Interviewer: The target is a bacterial bifunctional deaminase-reductase C-terminal domain-containing protein, and the starting design is a 65-residue minibinder.

Target sequence: MSTSVLDMSVSLDGYVADSDDFLGGEDGERLHKWSEAEKDSGRLYEVAAGFRDEWTAAGAVLAGRRTAELMDHWGGDHAGLPIFVPSHRPPGPAARWGYPLVTYVLDGIESAMAQAKAAAGGKDVQVRGAYTAQRALEAGVLDEVQIHQIPVLLGRGRRLFDVLTKEIELEIVRVIDTPEATHIRYRVRR

Starting design: MLTFKELYKKIYSIYKKYSKKADNDGDDAYLPDDVLESAREKYRKLKKEYPDEFTEILINAFPNV

Folding the sequences together gives this model.
């Protein structure tokens, strides 16, 4: 059975990007430093490589329309993986031209996730986009949340969880601590 | 020849430039077709020149995108 997973690097105070969604500036570089561990850094490299292996073992992607279009659907696939885009409106001609692995789903995020899980064939579904992840949480279709908690207080930026309308309880499933980040995997309670 | 970090920043600067042209942050946010086509051409050029690095950045970048 496929598992839908959100995986995000976040500051201790809950920010995932600066106010302009810019991850290439100082804040973004700080949030991703752990993933760039050098091969000779021992456990730091092994931990980063293990998360990379998790990502490459996924079977499908569910992404919000804004995210998918801004990234041009990752060039038509996500490293070979099919992409499902929940949207209330069909794509324009430019949005999906020549991309047979991109599917816009117009009948709700529950349908989009079901199709993504079917395509994933027992492998994970990666959820991309904080807003879409929150919609999936509230719809009851996001199974796990994986956080790379970075030891920094940014004090500003785009928050990971800012549009939830109800309390959602999580169970801690795995904790991996390093000097660069505390990596926490949560199961969403339903 | 760009380093991995320089390529990452270049990909993200394309993202940032076009994120300001998106309608909103909701599920139905979108780019106008001419804006999307322009972004696509820039991404395709980088993907053609740096195919393995481009794919790695898209997998390993952990933005709110």

How does the design sit?

Designer: Every structure and binding outcome here is a model's prediction, with nothing measured in an assay. The binder has three helices. The first lays Tyr12 and Tyr15 against the target's loop around Asp21. The second sets Arg40 and Tyr43 against the target's Asp72, while the third reaches the target's Arg52, Trp55 and Trp74.

Interviewer: Each trial swaps binder residues in the reference, the best design so far. What does Asp27Gly/Asp33Val do?

Designer: Binder Asp27 touches the target's Tyr131 and forms a salt bridge with its Arg135; Asp33 rests on target Ala94. The variant is less likely to bind, by the model, and has no reliable pose. Losing the bridge may matter, but either swap could be responsible.

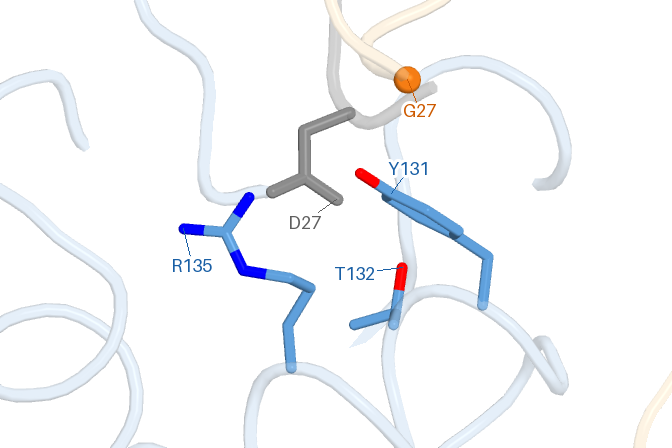
Asp27Gly, overlaid on the earlier pose near target Tyr131, Thr132 and Arg135, with the old side chain gray, the new orange and target residues blue. These views use one predicted model apiece and draw its polar contacts as dashes; only those that persist from model to model count as bonds in the text.

Interviewer: And Pro63Ser?

Designer: The proline only grazes target Met8, His32 and Arg128. The predicted chance of binding hardly moves. Serine brushes those residues and Asp7, probably too short to engage them. The reference stays.

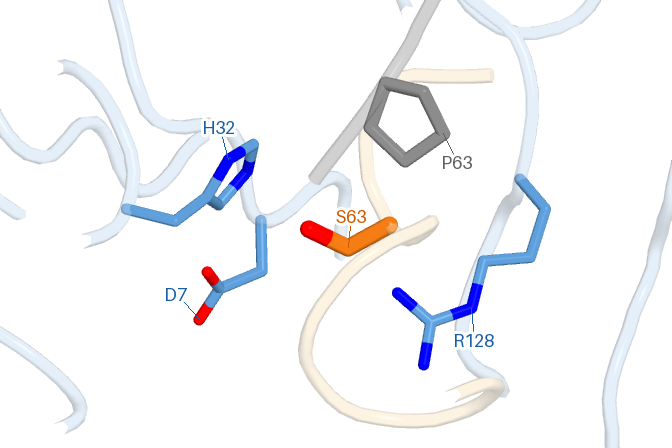
Pro63Ser near target Asp7, His32 and Arg128.

Interviewer: What about Tyr43Leu/Phe62Gln?

Designer: Tyr43 hydrogen-bonds to the backbone of target Leu70 and lies against Leu70, Met71 and Asp72. Phe62 skims target Leu23. By the model, binding becomes far less likely, and no dependable pose emerges. Leucine cannot make tyrosine's hydrogen bond, a plausible cost, though losing the Phe62 ring could also contribute.

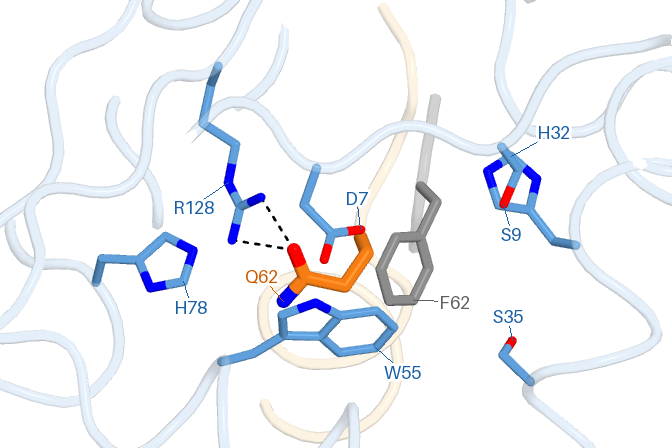
Phe62Gln with target residues including His32, Trp55 and Arg128.

Interviewer: How does Gly26Met/Ala61Leu fare?

Designer: Gly26 lightly touches target Tyr131, and Ala61 target His32. This pair is less likely to bind, the model says. Met26 merely grazes target His88 and Tyr131, and Leu61 target Ser35 and Glu36, while binder Val65 loses its hold on target Thr67 and Gly129. The added bulk seems to gain little here, but the swaps cannot be separated.

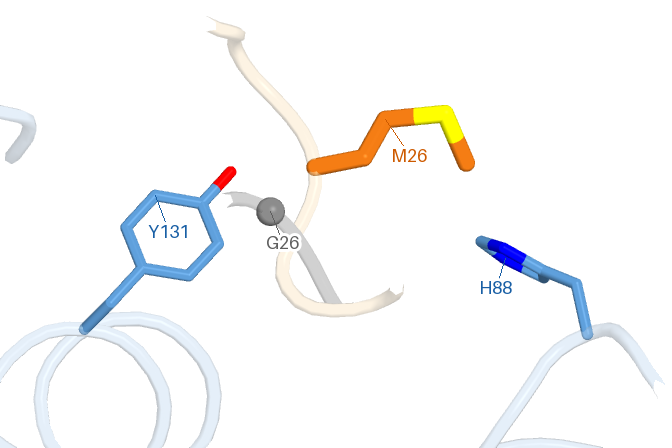
Gly26Met near target His88 and Tyr131.

Interviewer: What happens with Tyr12Gln/Arg40Asp?

Designer: Tyr12 covers the target's Asp21 through Gly24. Arg40 forms a salt bridge with target Asp72 and hydrogen-bonds to Tyr99 and the backbones of Ala94 and Ala95. Predicted binding is far less likely, with no trustworthy placement. A negative charge facing Asp72 and a missing aromatic ring are both reasonable suspects.

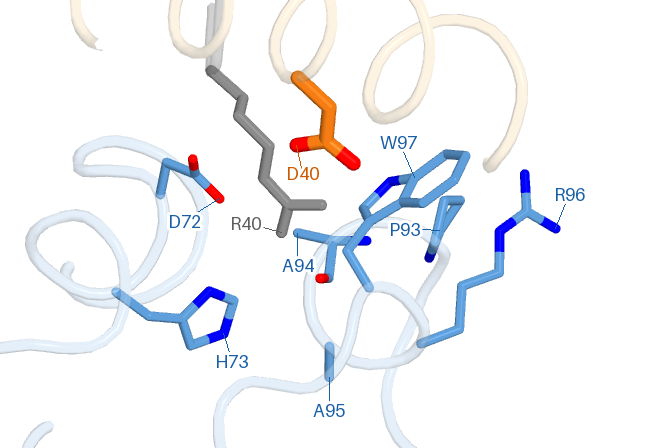
Arg40Asp near target Asp72, Ala94, Ala95 and Trp97.

Interviewer: And Pro63Lys?

Designer: It replaces the same proline, loosely placed by target Met8, His32 and Arg128. The model rates this design more likely to bind. Lysine lies against target Trp55 and forms a salt bridge with Asp7. Its length and charge apparently supply what serine lacks, even though binder Asp27 loses its bridge. This becomes the reference.

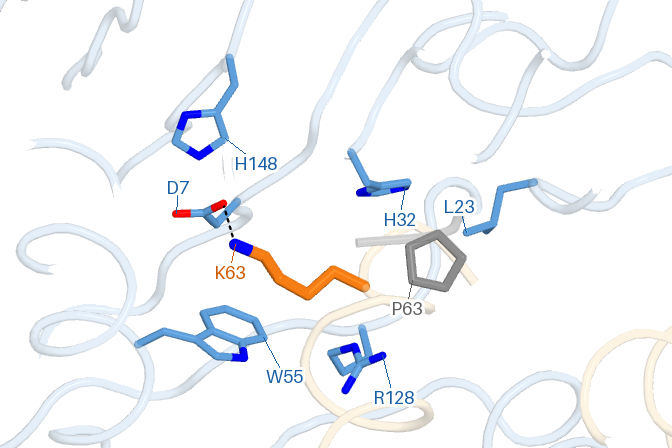
Pro63Lys with target residues including Asp7, Trp55 and Arg128.

Interviewer: What does Ala39Leu do?

Designer: Ala39, in the second helix, has no lasting target contact. With the swap, the binder is far more likely to bind, by the model. Leucine reaches target Leu70, probably filling a hydrophobic gap, and binder Tyr12 and Asp25 gain hydrogen bonds elsewhere. It carries forward.

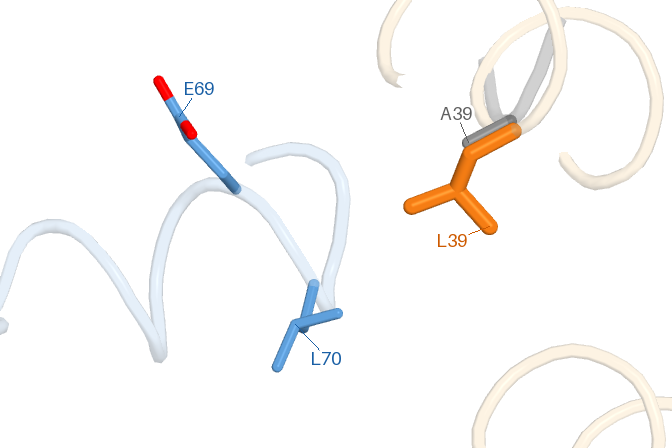
Ala39Leu beside target Glu69 and Leu70.

Interviewer: How about Tyr30His/Lys63Ile?

Designer: Tyr30 leans on target Arg65 and Arg89, and Lys63 holds target Asp7 and Trp55. The modelled likelihood of binding drops sharply. His30 keeps only Arg89, and Ile63 just skims target Asp7, Met8 and Arg128. The lost salt bridge probably contributes, though histidine may share the blame. The reference stands.

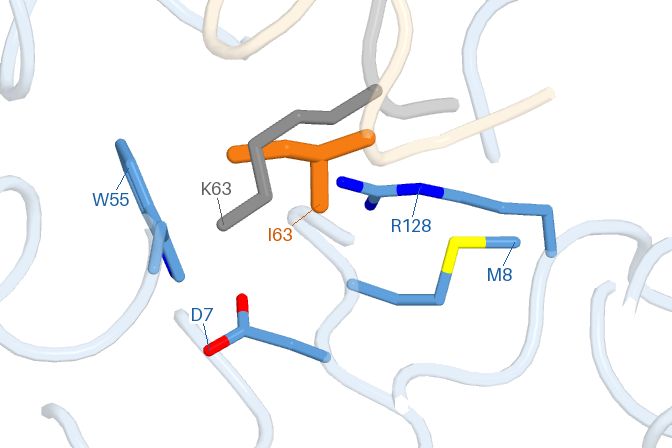
Lys63Ile near target Asp7, Met8, Trp55 and Arg128.

Interviewer: And Ala61Asp?

Designer: The alanine makes only glancing contact with target His32. The variant is far less likely to bind, by the model. Aspartate also only grazes His32, but the pose shifts, and binder Tyr12 and Tyr15 lose hydrogen bonds to target Asp21. The local contacts don't explain this; perhaps the charge is unwelcome near target Glu36.

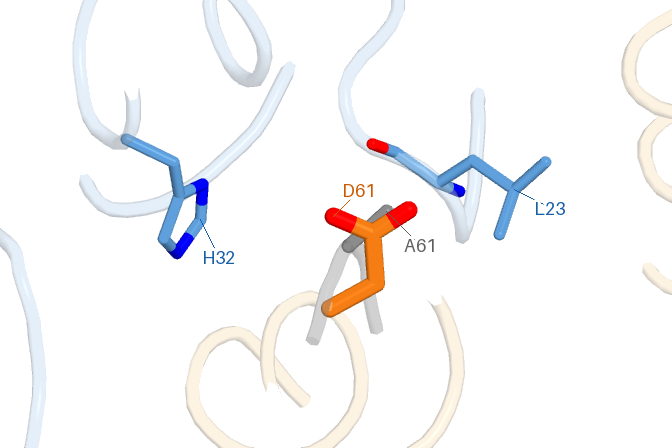
Ala61Asp near target Leu23 and His32, with the old binder overlaid on the new pose.

Interviewer: What comes of Ala22Leu/Glu56Tyr?

Designer: Ala22 has no consistent partner, while Glu56 forms a salt bridge with target Arg52. Together the swaps make binding more likely in the prediction. Leu22 settles against target Arg66 and Leu70, and Tyr56 hydrogen-bonds to target His32. Either could offset the lost bridge, and both enter the reference.

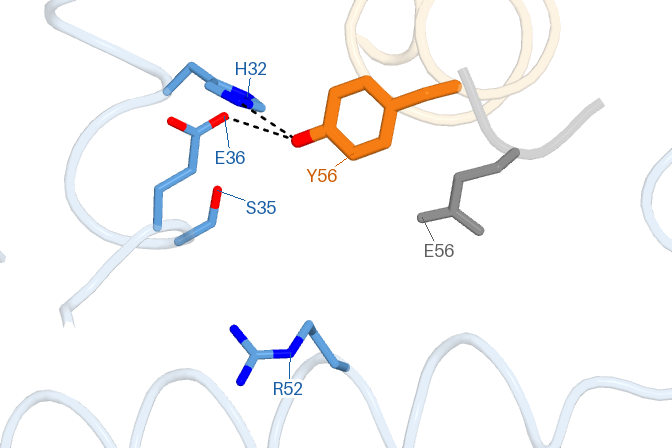
Glu56Tyr near target His32, Ser35, Glu36 and Arg52.

Interviewer: And Thr55Ser?

Designer: In this reference, Thr55 has no stable target contact. The model finds binding about as likely as before. Serine has none either, so the missing methyl group presumably matters little. Threonine stays.

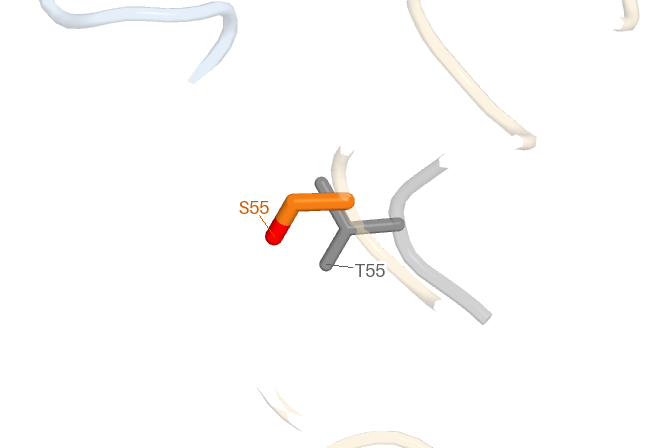
Thr55Ser, with no target residue close enough to draw.

Interviewer: What about Ala29Gly?

Designer: This loop alanine brushes target Arg65, Arg66, Glu69 and Arg89. The predicted outlook is essentially unchanged. Glycine makes a backbone-to-backbone hydrogen bond with Arg66, but added flexibility may cancel the benefit. It isn't kept.

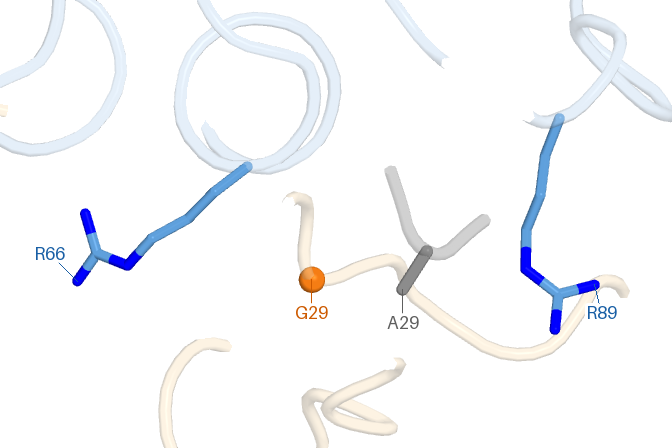
Ala29Gly near target Arg66 and Arg89.

Interviewer: How does Asn24Gly/Ala61Leu turn out?

Designer: Asn24 sits lightly by target Arg66 and Arg89, and Ala61 now by target Leu23. By the model, the pair is more likely to bind, so it becomes the reference. Gly24 has no steady partner, while Leu61 presses against target His32 and Glu36. That fuller contact may help, but Leu61 also appears in the unfavorable pairing with Gly26Met, on an earlier reference, so neither swap earns sole credit.

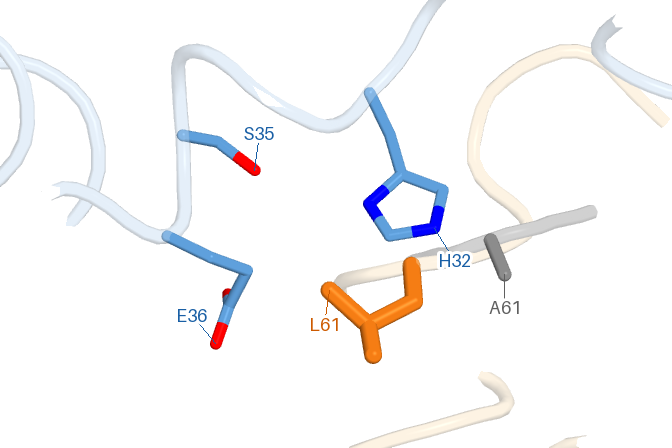
Ala61Leu beside target His32, Ser35 and Glu36.

Interviewer: And Leu36Gln/Tyr43Trp?

Designer: Leu36 contacts target Asp72, Ala94 and Ala95. Tyr43 lies on target Met71 and Asp72 and hydrogen-bonds to the Leu70 backbone. Binding is predicted to be about equally likely. Tryptophan preserves those contacts, and Gln36 hydrogen-bonds to target Glu69 and touches Pro93 and Trp97. Binder Arg40 loses its salt bridge, however, so gains and losses may balance. Neither swap is kept.

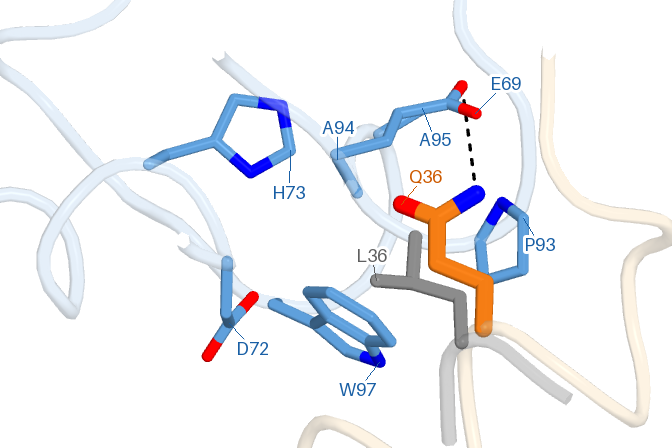
Leu36Gln with target residues including Glu69, Pro93 and Trp97.

Interviewer: What does Val35Glu do?

Designer: Val35 makes no regular contact with the target. The model sees no real difference in the chance of binding. Glutamate finds no partner either, which probably explains why its charge is tolerated. The reference is unchanged.

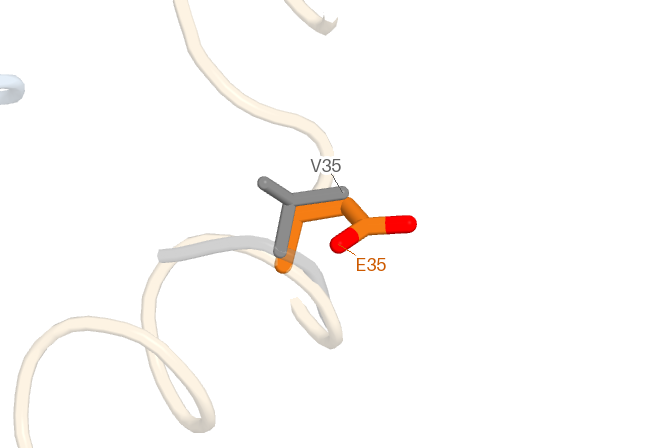
Val35Glu, with no target residue within drawing range.

Interviewer: Which design is best overall?

Designer: The one carrying Ala22Leu/Asn24Gly/Ala39Leu/Glu56Tyr/Ala61Leu/Pro63Lys. By the model, it is far more likely to bind than the start, and its interface is confidently predicted.

Final design: MLTFKELYKKIYSIYKKYSKKLDGDGDDAYLPDDVLESLREKYRKLKKEYPDEFTYILINLFKNV

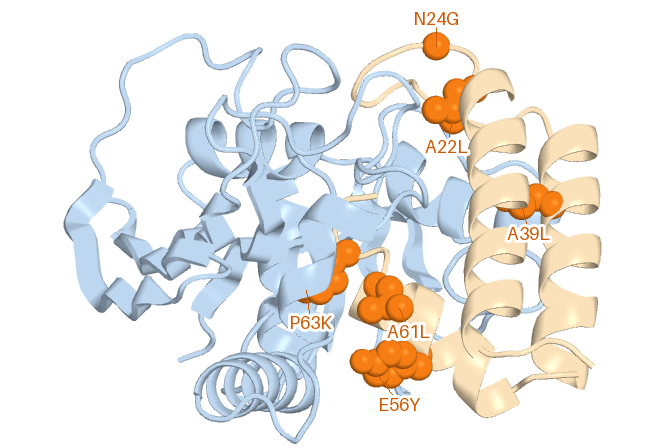
The final complex, target pale blue and binder pale orange, with side chains that differ from the start as orange spheres.

Interviewer: So what does this target want from a binder?

Designer: The predictions favor hydrophobic cover around the target's Leu70, especially from leucine at binder position 39, with Leu22 alongside. They also favor a long, positive side chain at 63 that reaches target Asp7 and Trp55. Those two gains, at 39 and 63, are shown by single swaps. Binder Tyr56 and Leu61, which end up against target Glu36, have support only from paired swaps.

Paired swaps also suggest keeping aromatic rings at binder positions 12, 30 and 62, Asp27 facing target Arg135, Arg40 facing target Asp72, and a hydrogen-bonding aromatic at 43. Binder positions 29, 35 and 55 tolerate the changes tried. The predictions argue against aspartate at 61 and, less directly, against reversing the charge at 40 or removing it at 63.